# Side-chain choices in a minibinder for a DUF2513 protein

The target is a bacterial DUF2513 domain-containing protein, possibly a single domain of it.

Target sequence: MKRDMDLVRLILLEIENKYRSTAIYDLVIEGYDTETVAYHCKILYEAGLISNYKAQYADNEIYGFGVGSLTWDGNDFLEKIRDDSQWKKVKDTITQKGLPMVIETIKSVANAFISAAVEGITNSILKG

The starting design, a 70-residue minibinder: NNPGSPVDFAELRRKMQASIDAGDPSAAWDVQFEAYIALKYSTDPEERRQLIELLDELARVIAALEAALQ

Here is the predicted structure of the unmutated complex.
């Protein structure tokens, strides 16, 4: 199954919104089937962006899965891609430059856009 | 365990107690997930009632174990 970084963003947003004090079971993202969501939760856990993942399968059918909260790194990653305009710019840049759509590239491109925005605000303040 | 198989409550409660004895909230989450799957596929009203009770107990156990790790 190919990674869908739009789904990754939606999952992180939904975990942030729903997590209180205990695991979220059978997380639903509209437009995606259960197995696709569970797979992306699994790789988010492997990447250290969420705190827990469990799934039970039989006969290649998923019976259920559970996820924990966003980790510190998960929160920081989400903040870089939360804004729709920012997320679109990051994706378009990666695609146009033929770069891999991976977490480290997304972070690097997002950081470049954030740094440019901060520098522009700072220059406006200092020159004003 | 297979979804739809009779639930072994004695085993689930032993695992819960073991997680308490070890001070291990991750082990308690394992038991909670097993109970959740059992409930999801349970059709017996008494079994479902006992699973709901167990899940409520596990939520309190996990909260207590996590608080003790602060």
């Amino acid at each position: 199954m190919k990674r869908d970084m739009d789904l990754v963003r939606l999952i992180l947003l939904e975990i942030e919104n729903k997590y209180r004090s205990t695991a979220i079971y059978d997380l639903v993202i509209e437009g995606y089937d259960t197995e696709t969501v569970a797979y992306h939760c699994k790789i988010l856990y492997e990447a250290g962006l969420i705190s827990n993942y469990k799934a039970q399968y039989a006969d290649n059918e998923i019976y259920g899965f559970g996820v924990g909260s966003l980790t510190w790194d998960g929160n920081d990653f989400l903040e870089k891609i939360r804004d729709d305009s920012q997320w679109k710019k990051v994706k378009d840049t990666i695609t146009q430059k033929g770069l891999p759509m991976v977490i480290e590239t997304i972070k690097s491109v997002a950081n470049a856009f954030i740094s440019a925005a901060v520098e522009g605000i700072t220059n406006s303040i200092l020159k004003g | 365990n297979n979804p739809g198989s009779p639930v072994d409550f004695a085993e689930l409660r032993r695992k819960m107690q073991a997680s308490i004895d070890a001070g291990d909230p991750s082990a308690a989450w394992d038991v909670q997930f097993e109970a959740y799957i059992a409930l999801k596929y349970s059709t017996d009203p008494e079994e479902r009632r006992q699973l709901i009770e167990l899940l409520d107990e596990l939520a309190r156990v996990i909260a207590a174990l996590e608080a003790a790790l602060q």

The site comprises target strand residues Y53 to Q56 and Y63 to V67, with loop residues including T22, A23, Y25, D26 and N52. All structures and binding effects here are model predictions, not experimental findings. Each variant is made from, and compared with, the incumbent: the best design so far.

## 1. F33N

Q: With F33N, is binding to the target tightened or loosened?

A: Greatly loosened, the prediction suggests, so the start remains the incumbent. Binder F33, on helix 2, rests against target Y25, K54, A55, Q56, G64 and F65. Asparagine gives no reliable pose, probably because a small polar amide cannot cover this broad surface.

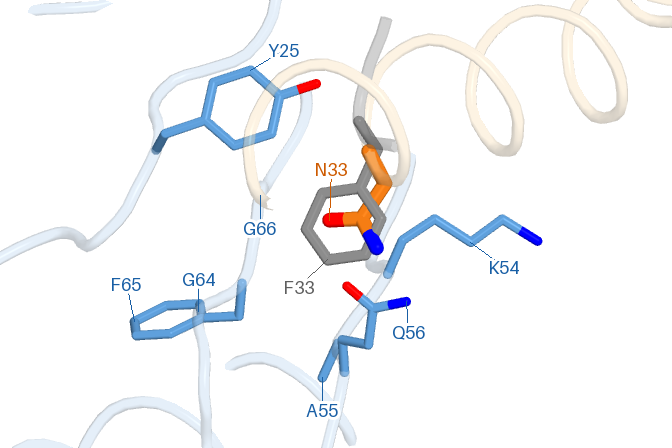
F33N, with the old side chain gray, the new one orange, and target residues including Y25, K54 and F65 blue. In every panel, a dashed line is a polar contact in that particular model; a bond that most other predictions lack is treated as absent in the text.

## 2. P3S

Q: True or false: would P3S cost the binder some binding?

A: False; predicted binding is retained, and the incumbent stays. Binder P3, in the N-terminal loop, touches target Y63. Serine makes no lasting contact, suggesting that this one contributes little.

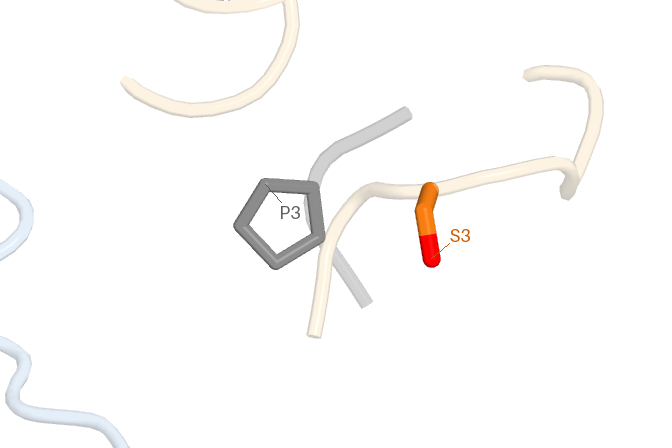
P3S, with the old binder overlaid on the new pose and no target residue near enough to draw.

## 3. P3Y

Q: So if I introduce P3Y, does binding go down?

A: No, it holds steady in the model, and proline stays. Tyrosine meets target Y63 as proline does, and its larger ring brings no apparent benefit.

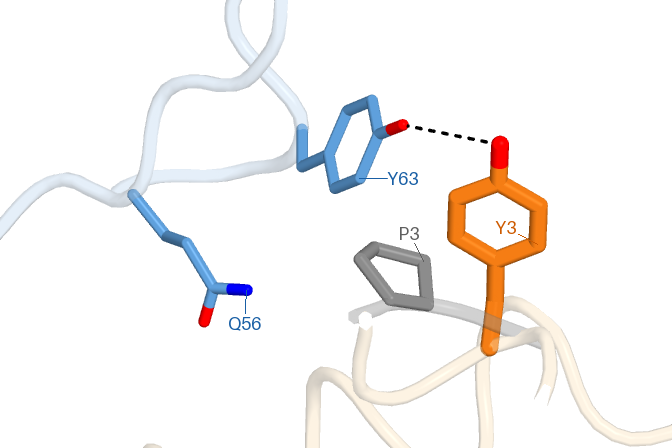
P3Y beside target Q56 and Y63.

## 4. W29F

Q: Can W29F be regarded as beneficial for engaging the target?

A: No, it is predicted to be inconsequential and is not kept. Binder W29, on helix 2, lies against target A23, N52 and G68. Phenylalanine keeps A23 and N52 and trades G68 for Y53, G66 and V67. Binder S26, Q32 and E66 gain hydrogen bonds, while binder D30 loses its salt bridge to target K54. These changes may offset one another.

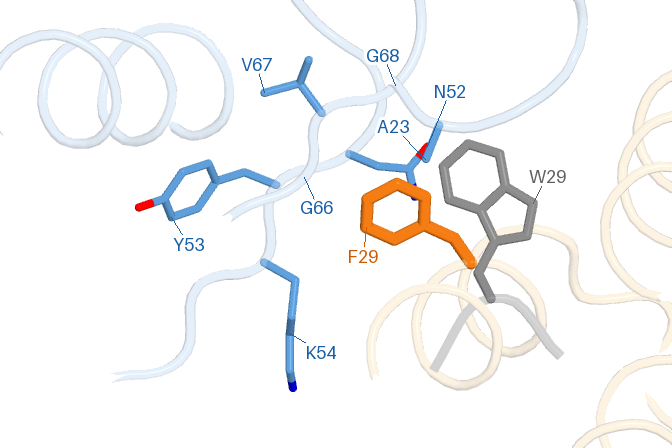
W29F among target residues including A23, N52 and Y53.

## 5. Y36V

Q: What is the impact of Y36V on binding strength?

A: Predicted strength decreases, so tyrosine stays. Binder Y36, on helix 2, presses against target Y25 and D26 and hydrogen-bonds to D26. Valine, shorter and lacking a hydroxyl, reaches only Y25, which probably explains the loss.

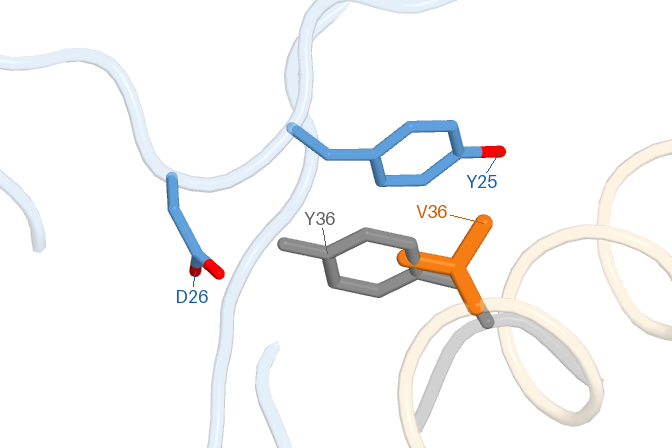
Y36V beside target Y25 and D26.

## 6. Y41F

Q: Is Y41F likely to strengthen binding?

A: No, it is predicted to be neutral and is set aside. Binder Y41, on helix 2, leans on target Y63 and hydrogen-bonds to its backbone. Phenylalanine keeps only the packing, while binder W29 gains contact with target Y53 and G66. The hydroxyl seems dispensable.

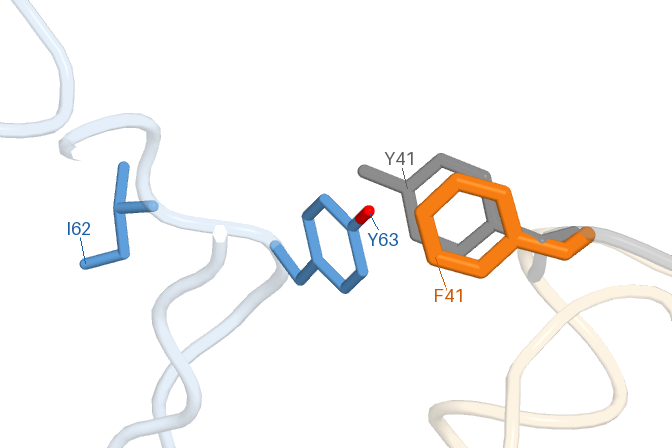
Y41F beside target I62 and Y63.

## 7. Y36S

Q: With Y36S, is binding tightened or loosened?

A: Sharply loosened in the prediction, and the incumbent stands. Where tyrosine engages target Y25 and D26, serine leaves the binder without a dependable placement. Valine fares less badly, so bulk and reach appear to matter more than simply having a hydroxyl.

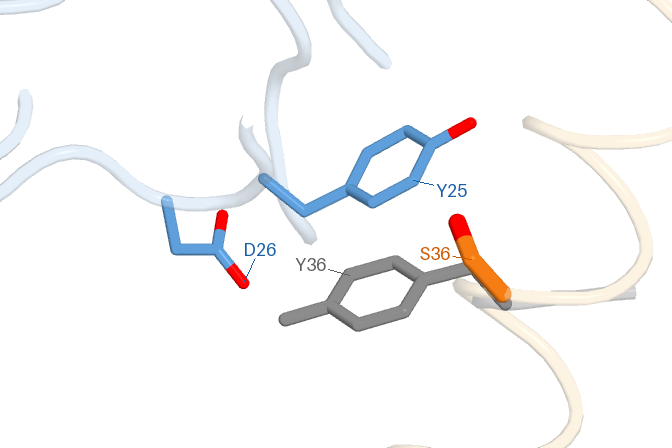
Y36S with target Y25 and D26.

## 8. L55M

Q: True or false: would L55M cost the binder some binding?

A: False; it gains predicted binding and becomes the incumbent. Binder L55, on helix 3, has no persistent target contact, whereas methionine reaches target Y25, plausibly because it is longer and more flexible. Binder W29 also gains a hydrogen bond to target Y25 and contact with Y53 and G66.

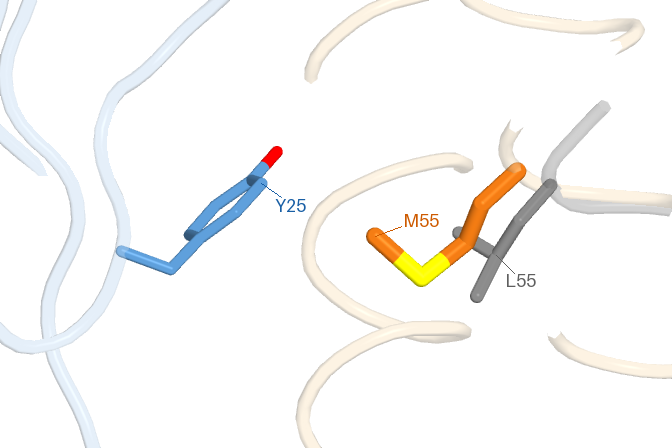
L55M beside target Y25.

## 9. Q32F

Q: So if I introduce Q32F, does binding go down?

A: Yes, predicted binding drops steeply, so glutamine stays. Binder Q32, on helix 2, hydrogen-bonds to target T22 and Y25 and lies against Y25. With phenylalanine, the model settles on no clear pose. The ring cannot make those bonds and may crowd the target loop.

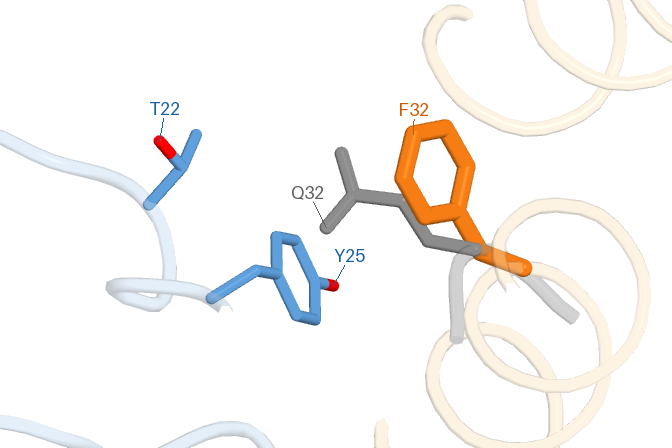
Q32F with target T22 and Y25.

## 10. F33H, Y36W and A59L

Q: Can F33H, Y36W and A59L together be regarded as beneficial?

A: No, they are predicted to be highly detrimental, and none is kept. Binder F33 and Y36 cover the target's strands and adjoining loop, while binder A59, on helix 3, just grazes target T22. The variant cannot be placed reliably. Histidine's polarity or the added bulk of tryptophan or leucine could be responsible, but their effects cannot be separated.

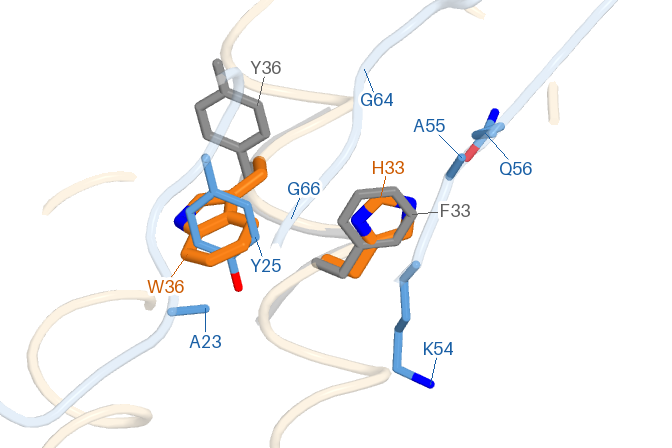
F33H and Y36W, overlaid on the earlier design's pose, with target residues including Y25, K54 and Q56.

## 11. P3L

Q: What impact does P3L have on binding strength?

A: Computed strength is essentially unaffected, and proline remains. Leucine takes over the contact with target Y63, again suggesting a tolerant loop position.

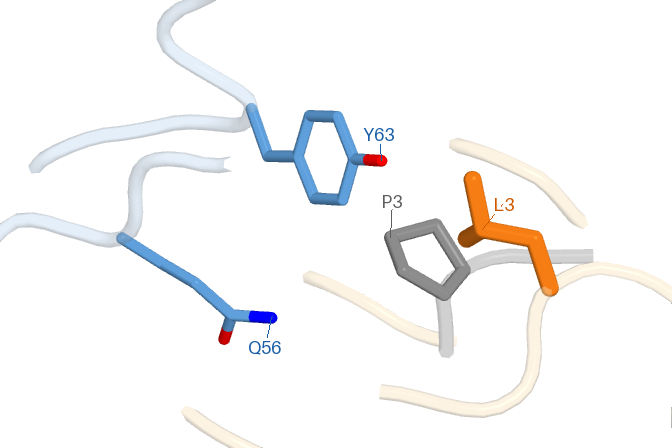
P3L beside target Q56 and Y63.

## 12. S5D, D30E and Q32K

Q: Are S5D, D30E and Q32K together likely to strengthen binding?

A: Yes, according to the prediction, and all three join L55M in the incumbent. Binder loop position 5 makes no stable target contact before or after. On helix 2, E30 preserves the salt bridge to target K54. Lysine, a donor like glutamine, keeps the hydrogen bonds to target T22 and Y25, though not the packing against Y25.

Binder W29 switches its hydrogen bond from target Y25 to the T22 backbone. Binder F33 and I62 gain contact with target G66 and T22 respectively, while binder I37 loses target Y63. The fit may improve overall, but no single substitution can take the credit.

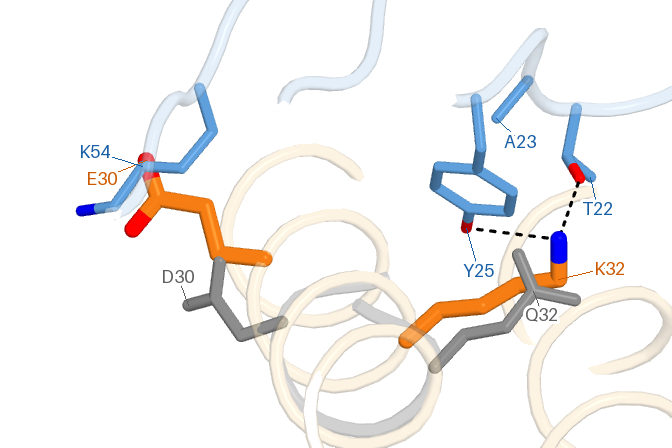
Q32K and D30E with target T22, A23, Y25 and K54.

## 13. Y41R

Q: With Y41R, is binding tightened or loosened?

A: Seemingly neither, in the model, so tyrosine stays. Arginine lies against target Y63 without the backbone hydrogen bond, which again looks optional. Binder I37 and K40 gain contact with that target residue as binder P3 loses it.

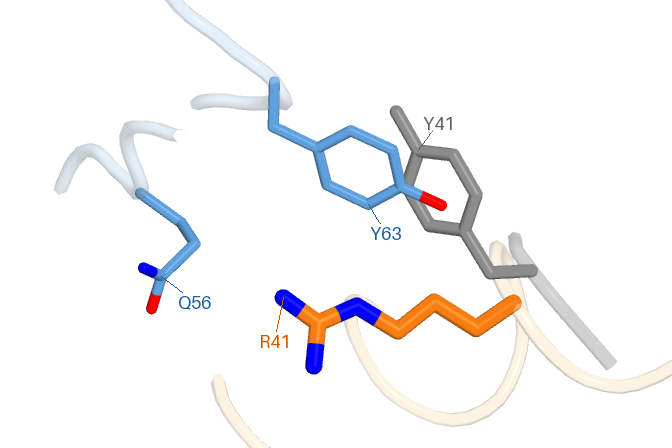
Y41R beside target Q56 and Y63.

## 14. I37S

Q: True or false: would I37S cost the binder some binding?

A: True; much predicted binding is lost, and isoleucine stays. Binder I37, on helix 2, nestles against target Q56 and G64. Serine instead hydrogen-bonds to Q56, and binder K32 and M55 lose their contacts with target Y25. Despite new contacts elsewhere, a polar bond seems a poor exchange for this packing.

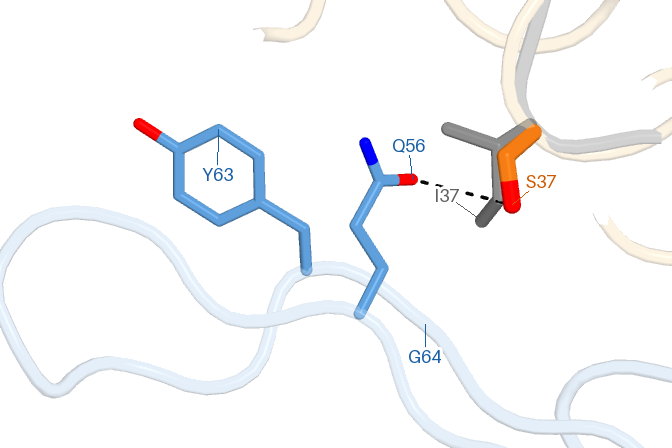
I37S with target Q56, Y63 and G64.

## 15. I37Q

Q: So if I introduce I37Q, does binding go down?

A: Yes, modelled binding falls sharply, and the incumbent stands. Glutamine makes no sustained target contact, and the pose shifts. Binder P3 leaves target Y63, binder Y41 loses its hydrogen bond there, and binder M55 leaves target Y25. With both small and larger polar residues faring badly, this position appears to need a hydrophobic one.

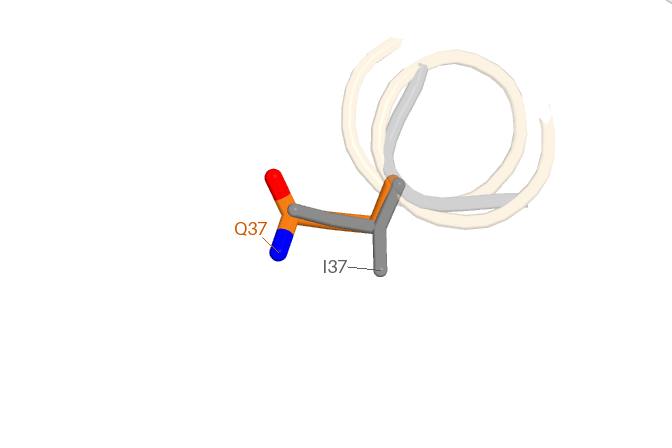
I37Q, with the old binder overlaid on the new pose and no target residue near enough to draw.

## 16. W29M

Q: Can W29M be regarded as beneficial for engaging the target?

A: No, it is predicted to be very detrimental and is dropped. Binder W29 now covers target A23, N52, Y53, K54, G66 and V67 and hydrogen-bonds to the T22 backbone. Methionine merely brushes N52, while binder F33 loses target G66 and binder M55 loses target Y25. Since an earlier incumbent tolerates phenylalanine, a flat aromatic face is probably what matters.

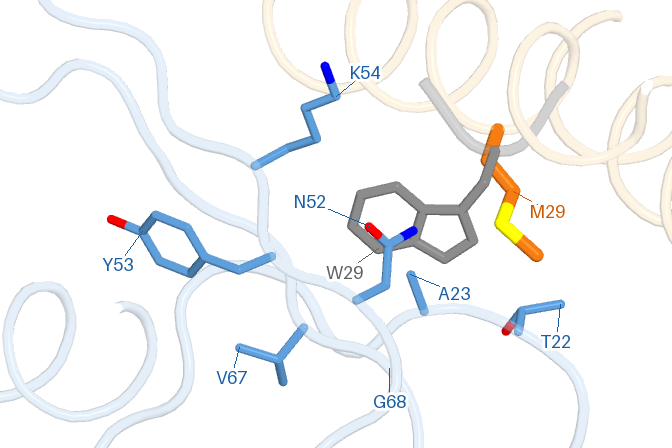
W29M among target residues including T22, A23, N52 and Y53.

## 17. A63I

Q: What is the impact of A63I on binding strength?

A: Predicted strength increases, and the substitution is kept. Binder A63, on helix 3, makes no consistent target contact. The larger isoleucine reaches target T22, plausibly adding nonpolar packing alongside binder I62.

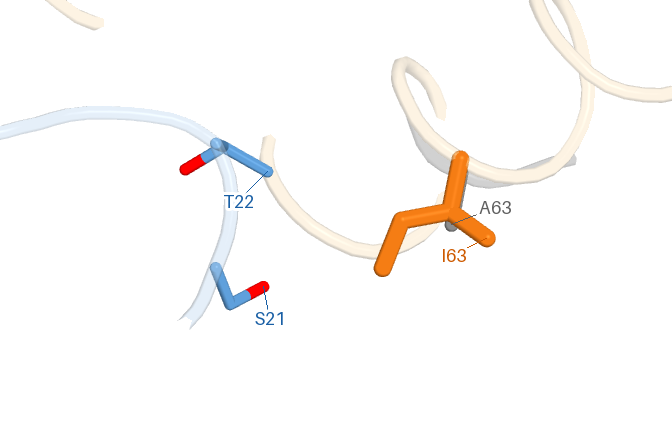
A63I beside target S21 and T22.

## The best design

The last incumbent is the best overall. It carries S5D, D30E, Q32K, L55M and A63I, ranks far above the start, and has a confidently predicted interface.

Final sequence: NNPGDPVDFAELRRKMQASIDAGDPSAAWEVKFEAYIALKYSTDPEERRQLIELMDELARVIIALEAALQ

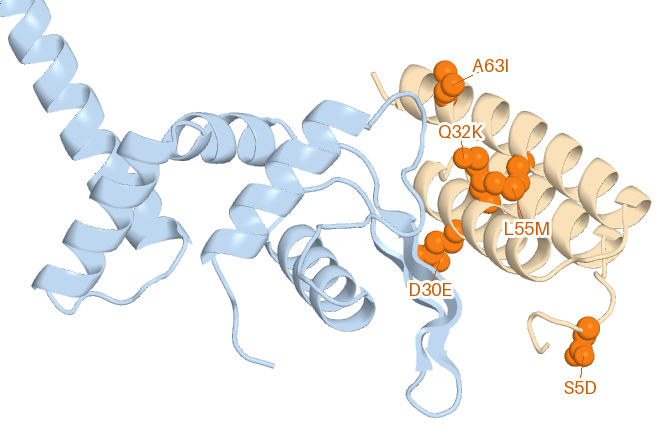
The final complex, with the target pale blue, the binder pale orange, and side chains that differ from the start as orange spheres.

## What this target wants from a binder

The predictions favor an interface carried by binder helix 2: an aromatic ring at 29, phenylalanine at 33 across the target strands, tyrosine at 36 against target Y25 and D26, and hydrophobic isoleucine at 37. Binder position 32 appears to need a hydrogen-bond donor, glutamine or lysine, for target T22 and Y25. On helix 3, they favor nonpolar side chains that reach the target loop, as M55 and I63 do.

Binder E30 and K40 form modelled salt bridges with target K54 and D26, though no variant isolates their value. Binder positions 3 and 41 tolerate every substitution tried.

The predictions argue against small or nonaromatic replacements at binder positions 29, 33 and 36, polar ones at 37, and a bulky nonpolar ring at 32.